User: How does a binder grip a surface where exposed hydrophobic side chains lie among acidic ones? That is the problem at this site on an ArsR family transcriptional regulator from Halolamina.

The target is: MSENGPQSDEASGEPALAFDDELYRALASRERRRLLSLLLDEEERTVEELATLLLGWDVTASGTVGDPDDRWRTILRLRHSHLPILDEIGVVSYDPDSGTVRAEPLDTATVELIERGVDTEGEPPR

The starting nanobody is: QVQLVESGGGLVQAEGSLRLSCLVSGDVSDIGLMGWYRQAPGKQREFVARISSEDRIRYADSVRGRFTISKDNSKKTLYLQMGSLQPEDTAVYYCRLISTGIYWGQGTQVTVSS

The two are predicted to dock like this:
């Protein structure tokens, strides 16, 4: 895993997402890219809503009906892996007590990287 | 200072059509992710459609097939062509831009009579 160059200038006055290895690593996950794309639609969602939408995405893309255990497994991945990772690098604000997730501002390049990833999957959610 | 000004709203009969426009003005170097949102009386604002700088488009399920989002970069204008309008489409429609920050317009009222 390679490291990108030095930290970019943060003259914007808000914490800016650094172009670095952590951001690339976070975006390597299909489920994290889908999660972020859903937050580009609605900037605030609950873990429960995200799990439902992600499973709906999987059903549309694969053509199979998910079972109830898949929802719980998705919630566990969100709570214990995806959301903590995205929160730590500043891409989302995650409150584990309320289960609320809020997107942070993302620059245009990051948005296009997310959208390119989900677009190449070929089957957006309905 | 970036400003978004929506226009094109109004009163229309069910099954009718409207075209909304959103003009981006001010000192913005890149037109990033743009979108349309709406808020019906007594409800939370909801997503309608968005278009990225590379023309990647998403629609809410409730409007897919009836609404078309587009943009004209040379005019710095976002459009929403709304067809097959129903009373439940009645709302204030807002334009949103994500660029160097997040910007919202003041909204334009769309009212669909039965």
């Amino acid at each position: 895993m390679s490291e990108n160059g030095p930290q970019s200038d943060e003259a914007s006055g808000e914490p800016a997402l650094a172009f670095d290895d952590e951001l690339y690593r976070a975006l390597a996950s299909r489920e994290r890219r889908r999660l972020l794309s859903l937050l580009l639609d609605e900037e605030e969602r609950t873990v429960e809503e995200l799990a439902t939408l992600l499973l709906g995405w999987d059903v549309t893309a694969s053509g199979t009906v998910g079972d109830p255990d898949d929802r719980w497994r998705t919630i566990l991945r969100l709570r214990h892996s995806h959301l903590p990772i995205l929160d730590e690098i500043g891409v989302v604000s995650y409150d584990p007590d309320s289960g609320t997730v809020r997107a942070e501002p993302l620059d245009t390049a990051t948005v296009e990287l997310i959208e390119r990833g989900v677009d190449t999957e070929g089957e957006p959610p309905r | 200072q970036v400003q978004l000004v929506e226009s094109g709203g109004g009163l229309v009969q069910a099954e009718g059509s409207l075209r909304l426009s959103c003009l981006v003005s001010g000192d913005v170097s890149d037109i990033g992710l743009m979108g349309w949102y709406r808020q019906a009386p007594g409800k939370q604002r909801e997503f309608v459609a968005r278009i990225s700088s590379e023309d990647r488009i998403r629609y809410a399920d409730s409007v897919r097939g009836r609404f078309t989002i587009s943009k004209d970069n040379s005019k710095k204008t976002l459009y929403l062509q709304m067809g097959s309008l129903q009373p439940e489409d009645t709302a204030v429609y807002y334009c949103r831009l994500i660029s160097t920050g997040i910007y919202w317009g003041q909204g334009t009222q769309v009212t669909v009579s039965s």

Expert: It has to cover the nonpolar atoms while leaving the charges with water or a partner. Here the structures, and whether a swap strengthens, weakens or maintains binding, are computed rather than measured. Numbering is sequential along each chain, not an antibody scheme.

At the start, binder L33 lies against target L40 and V111. Binder R50 forms salt bridges with target D41 and E115, while binder S52, S53 and E54 hydrogen-bond to target E112. Each nanobody mutant is compared with its parent, the best design so far.

User: Does G32Y with R58I help or harm binding?

Expert: It harms predicted binding greatly. In the parent, G32 in CDR1 grazes target T108, and R58 in CDR2 forms a salt bridge with target D41. Isoleucine cannot pair with that charge, which may matter, but the mutant has no reliable pose from which to read new contacts.

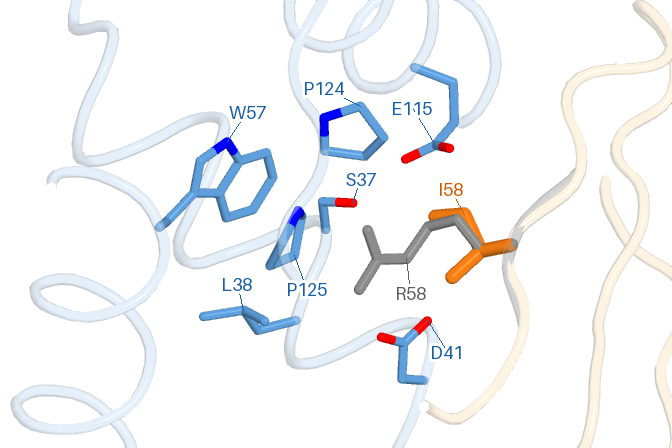
R58I overlaid on the parent's pose near target D41 and P124, with the old side chain gray, the new one orange and target residues blue. Dashes in these pictures mark polar contacts in a single prediction; the text goes by what most predictions agree on, which may be fewer bonds.

User: Is binding preserved, improved or reduced following I98F and S99T?

Expert: Sharply reduced, in the prediction. Both original CDR3 residues only brush target L106, and the mutant cannot be placed with confidence. Such light contacts do not explain the loss.

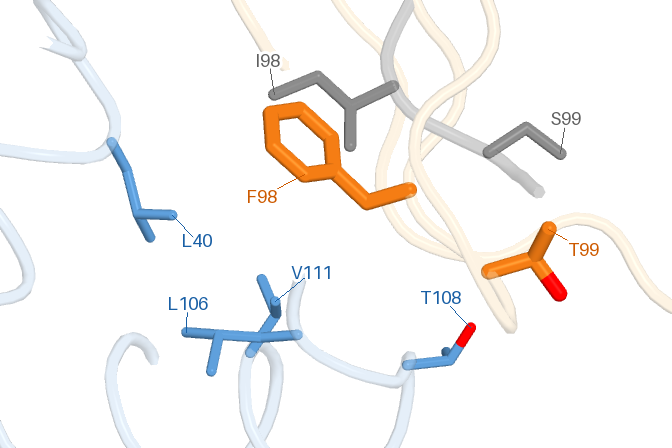
I98F and S99T beside target L40, L106 and V111.

User: Is L33E with R96I an improvement or a regression?

Expert: A large predicted regression. L33E puts a charge where leucine covers target L40 and V111, and R96I removes a CDR3 hydrogen bond to the backbone of target L40. Burying a carboxylate and stranding a backbone carbonyl are both plausible costs.

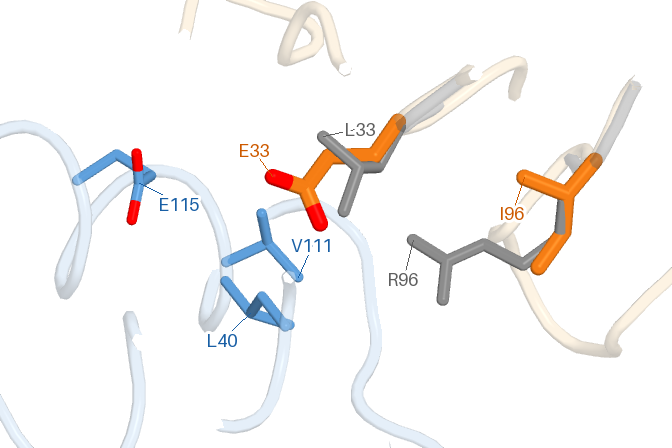
L33E and R96I on the parent's pose, near target L40, V111 and E115.

User: Is binding preserved with G32T, R56Y and R58M?

Expert: No, it is expected to fall steeply. Binder R56 in CDR2 rests against target E115 and R116, so tyrosine might ease repulsion between the arginines. But methionine gives up the salt bridge to target D41, and threonine adds bulk near target T108. No dependable pose emerges to separate these effects.

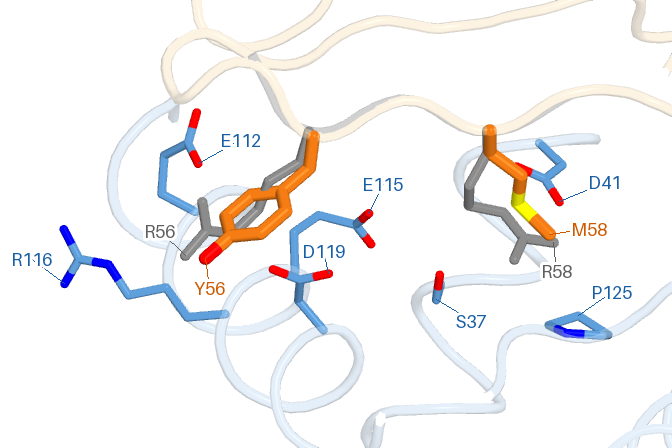
R56Y and R58M on the parent's pose, near target D41, E115 and R116.

User: Tell me plainly whether S52L with I98F helps or harms.

Expert: It helps predicted binding, and this mutant becomes the parent. In CDR2, L52 trades serine's hydrogen bond to target E112 for packing against target V111, E112 and E115. Where I98 hardly reached the target, F98 nestles among its L40, A103, P105, L106 and V111.

Binder S53 and E54 lose their hydrogen bonds to target E112, while binder R58 and S99 gain ones to the backbone of target P125 and L106, respectively. Greater nonpolar burial probably outweighs the losses, though neither swap can take the credit alone.

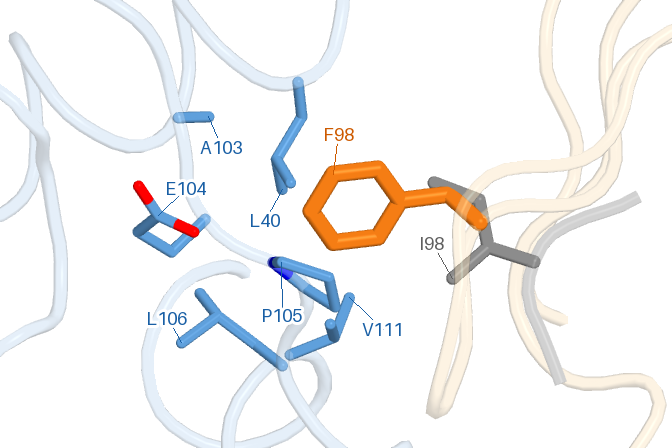
I98F among target L40, A103, P105, L106 and V111.

User: What happens to binding after R56M, R96W and I102L?

Expert: Computed binding is much reduced. In this parent, R56 pairs with target D119, R96 bonds to target E43 and the L40 backbone, and I102 in CDR3 leans on target E43 and P105. Losing two salt bridges could be why the mutant finds no convincing placement.

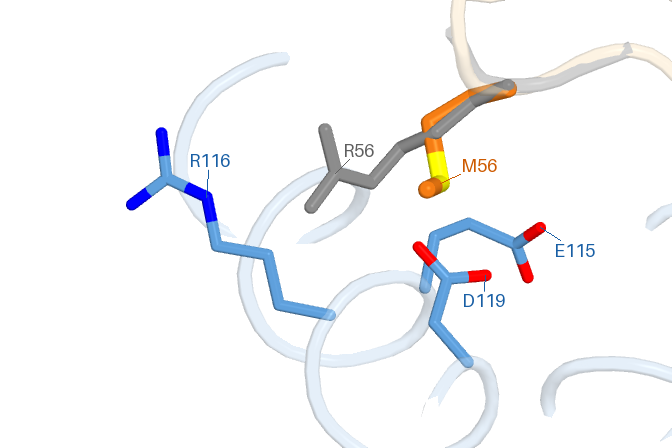
R56M on the parent's pose, near target E115, R116 and D119.

User: Does the mutant with R58Y, R96L and F98Y advance on the parent or fall behind?

Expert: It falls far behind in predicted binding. The replaced arginines pair with target D41 and E43, and F98Y brings a hydroxyl to the nonpolar patch around target L40 and L106. Any of these changes could be costly, and the new contacts are uncertain.

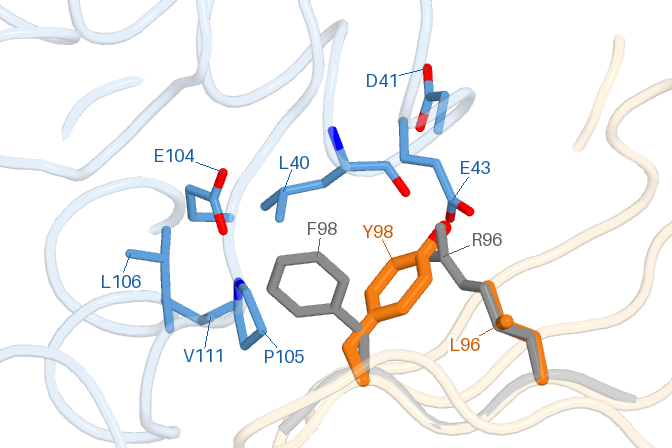
F98Y and R96L on the parent's pose, near target L40, E43 and L106.

User: Does binding hold with D30H, L52K and R56E?

Expert: No, modelled binding drops heavily. D30 in CDR1 normally hydrogen-bonds to target T108. Besides changing that residue, the mutant puts a charge where leucine covers target V111, and an acid where arginine pairs with target D119. Repulsion from that aspartate may contribute.

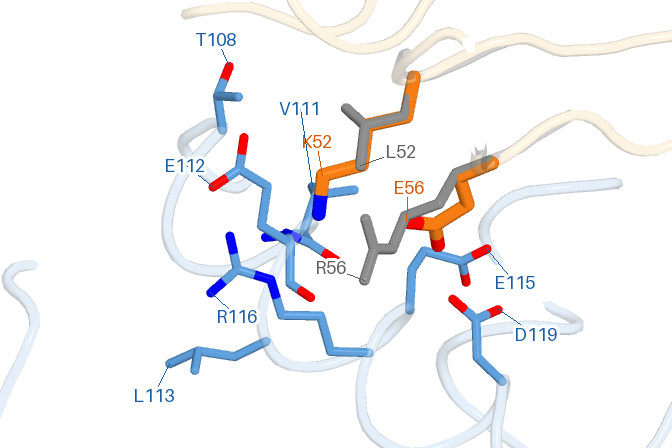
L52K and R56E on the parent's pose, near target V111, E112 and D119.

User: Do G32L, R56K and R58H help or harm?

Expert: They do severe harm, by the prediction. Lysine keeps the charge facing target D119 but has less reach, and mostly neutral histidine is an unlikely substitute for arginine at target D41 and P125. Leucine also removes glycine's flexibility near target T108. No single cause is isolated.

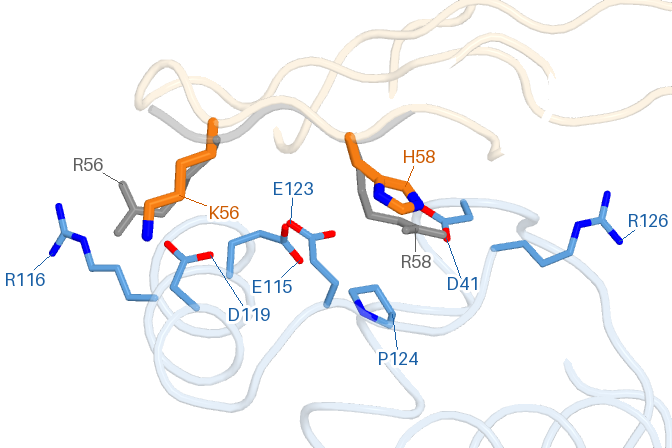
R58H and R56K on the parent's pose, near target D41, D119 and P124.

User: Is binding maintained, raised or lowered by L33F, T100S and I102Y?

Expert: Predicted binding is lowered a long way. The parent's T100 in CDR3 only skims target P105 and L106, whereas L33 fits against target L40 and V111, and I102 against target E43 and P105. Aromatic rings may crowd those two sites, but there is no trustworthy pose to confirm it.

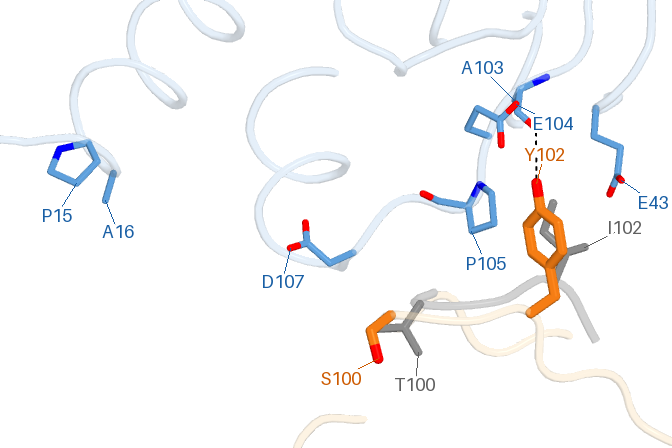
I102Y and T100S near target E43, P105 and D107.

User: Is S99T with G101N a gain or a setback?

Expert: A major predicted setback, with no settled pose. The parent's S99 makes a backbone-to-backbone hydrogen bond with target L106, and G101 in CDR3 just reaches target P105. Threonine has the same backbone groups, so the contacts offer no clear explanation.

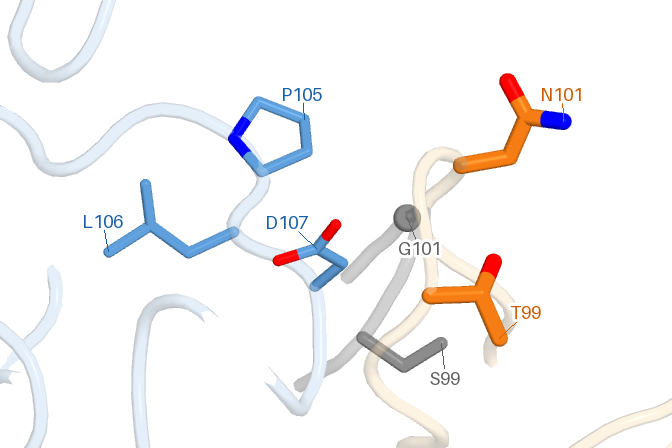
S99T and G101N near target P105, L106 and D107.

User: Is binding retained with G32Q, T100D and G101P?

Expert: No, it is computed to be far weaker. All three original residues sit at the fringe, G32 by target T108 and the others by target P105. Proline could distort CDR3, and aspartate adds charge near an acidic surface, but both ideas are inferences.

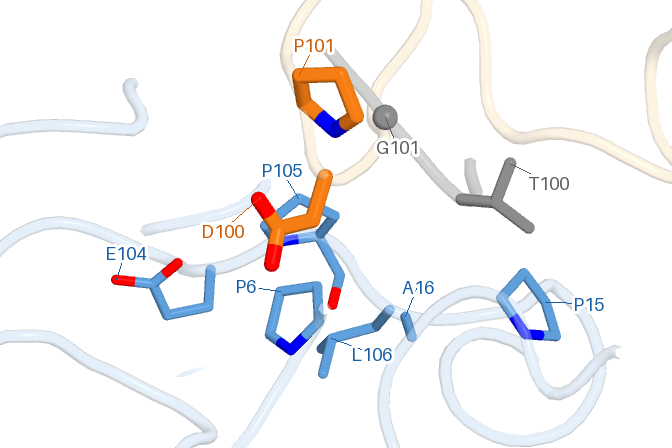
T100D and G101P on the parent's pose, near target E104, P105 and L106.

User: Does D30G with L52F help or hurt?

Expert: It hurts predicted binding badly. Glycine has no side chain to offer target T108, and phenylalanine may be too broad for leucine's place against the target helix at V111, E112 and E115. Where the ring would settle is unclear.

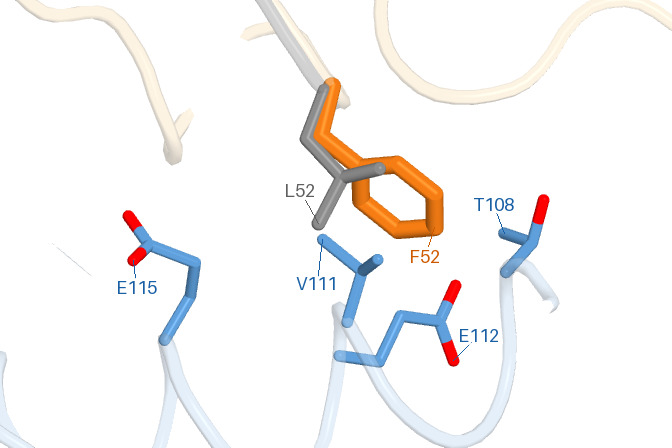
L52F on the parent's pose, near target V111, E112 and E115.

User: Following R58K and F98G, is binding preserved, improved or reduced?

Expert: Greatly reduced, as modelled. Glycine removes the whole ring that covers target L40, P105 and L106, a likely cost. Lysine stays positive but may not span target D41 and the P125 backbone as arginine does, so it could share the blame.

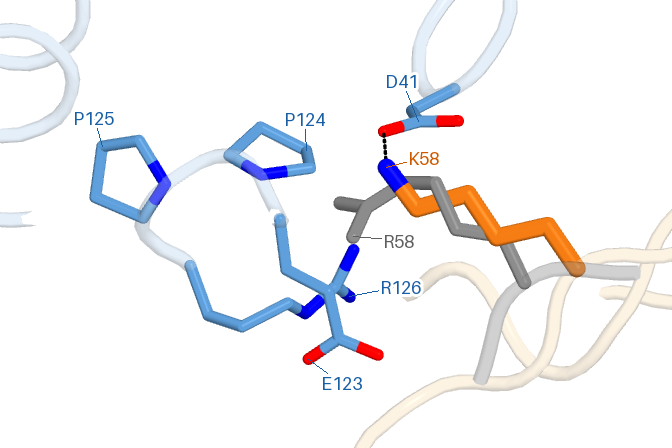
R58K near target D41, P124 and P125.

User: Are R56V, S99I and G101L together an improvement or a regression?

Expert: A steep predicted regression. Valine cannot keep the salt bridge to target D119, and the other swaps add bulk where CDR3 runs along target P105 and L106. Either effect might explain why the mutant cannot be reliably placed.

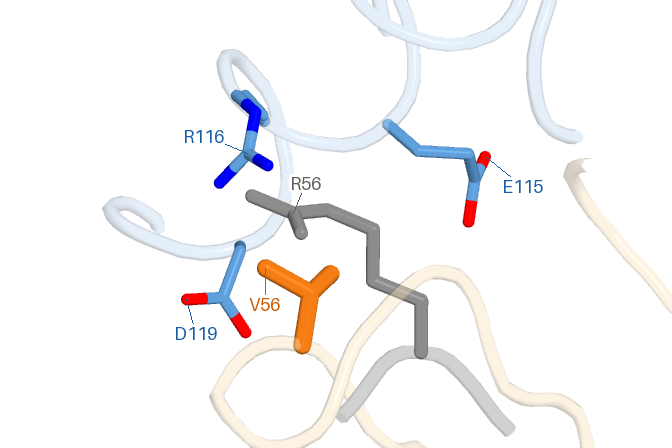
R56V near target E115, R116 and D119.

User: Is binding preserved with L33W and F98W?

Expert: No, the expected loss is large. The parent's L33 and F98 both touch target L40 and V111, so two tryptophans would compete for one patch. Overfilling is a reasonable guess, though no firm pose shows it.

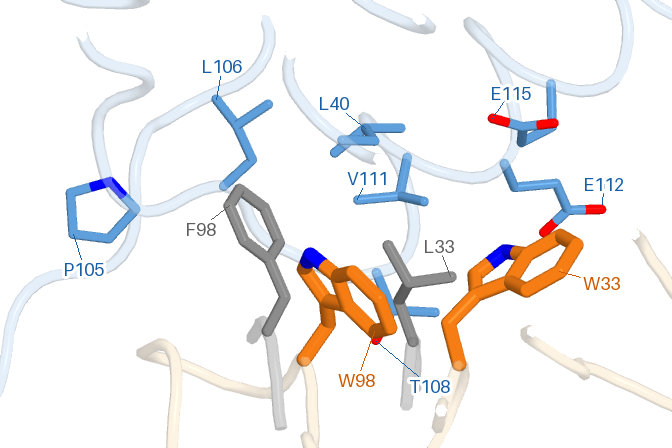
F98W and L33W near target L40, L106 and V111.

User: Do S29P, S99T and G101N help or harm?

Expert: They help predicted binding, and all three carry forward. Binder position 29 in CDR1 has no lasting target contact before or after. T99 keeps the backbone hydrogen bond to target L106, and N101 still only grazes target P105. Target E43 gains a salt bridge with framework R45 and packing from framework W104, while losing its bridge to binder R96. Binder R58 loses its hydrogen bond to target P125.

S99T and G101N alone fare far worse on the same parent, so S29P makes the difference in this combination. Proline may stiffen CDR1 in a useful shape, but direct contacts do not explain its effect.

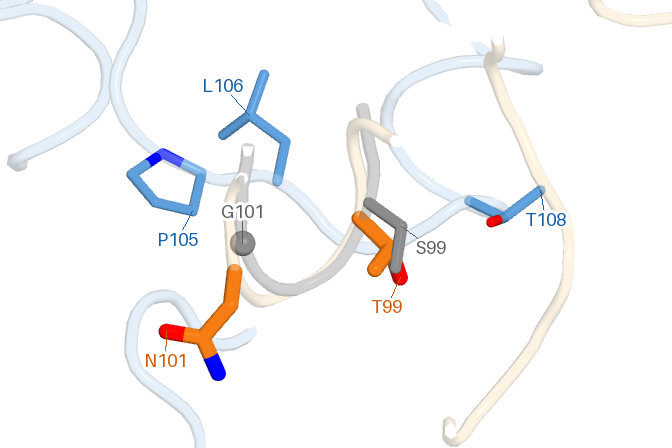
S99T and G101N near target P105, L106 and T108.

User: Which design is best overall?

Expert: The one carrying S29P, S52L, I98F, S99T and G101N. Its predicted binding is far better than the starting nanobody's, and its interface is modelled with confidence.

Its sequence is: QVQLVESGGGLVQAEGSLRLSCLVSGDVPDIGLMGWYRQAPGKQREFVARILSEDRIRYADSVRGRFTISKDNSKKTLYLQMGSLQPEDTAVYYCRLFTTNIYWGQGTQVTVSS

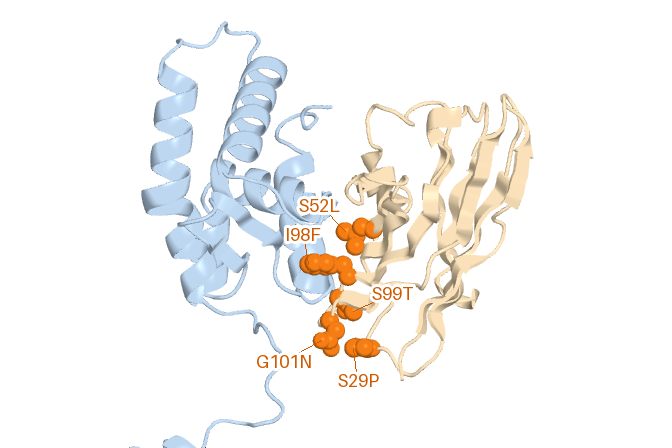
The whole final complex, with the target pale blue, the binder pale orange and side chains that differ from the start as orange spheres.

User: What does this target want from a binder?

Expert: The predictions favor a closely fitted nonpolar center: binder L33 over target L40 and V111, F98 across the patch including target P105 and L106, and L52 against the helix bearing target V111 and E115.

Around it, they favor arginines facing acids: binder R50 with target D41 and E115, R58 with target D41, R56 with target D119, and R45 with target E43. Hydrogen bonds complete the fit, from binder Y37, R96 and T99 to the target backbone and from binder D30 to target T108.

They disfavor mutants that replace the arginines at 56, 58 or 96, bring charge or larger rings into that center, or remove the ring at 98. Those swaps all come in groups, so each warning is tentative. Loop swaps are best judged in combination, since a residue away from the interface can reverse the predicted outcome.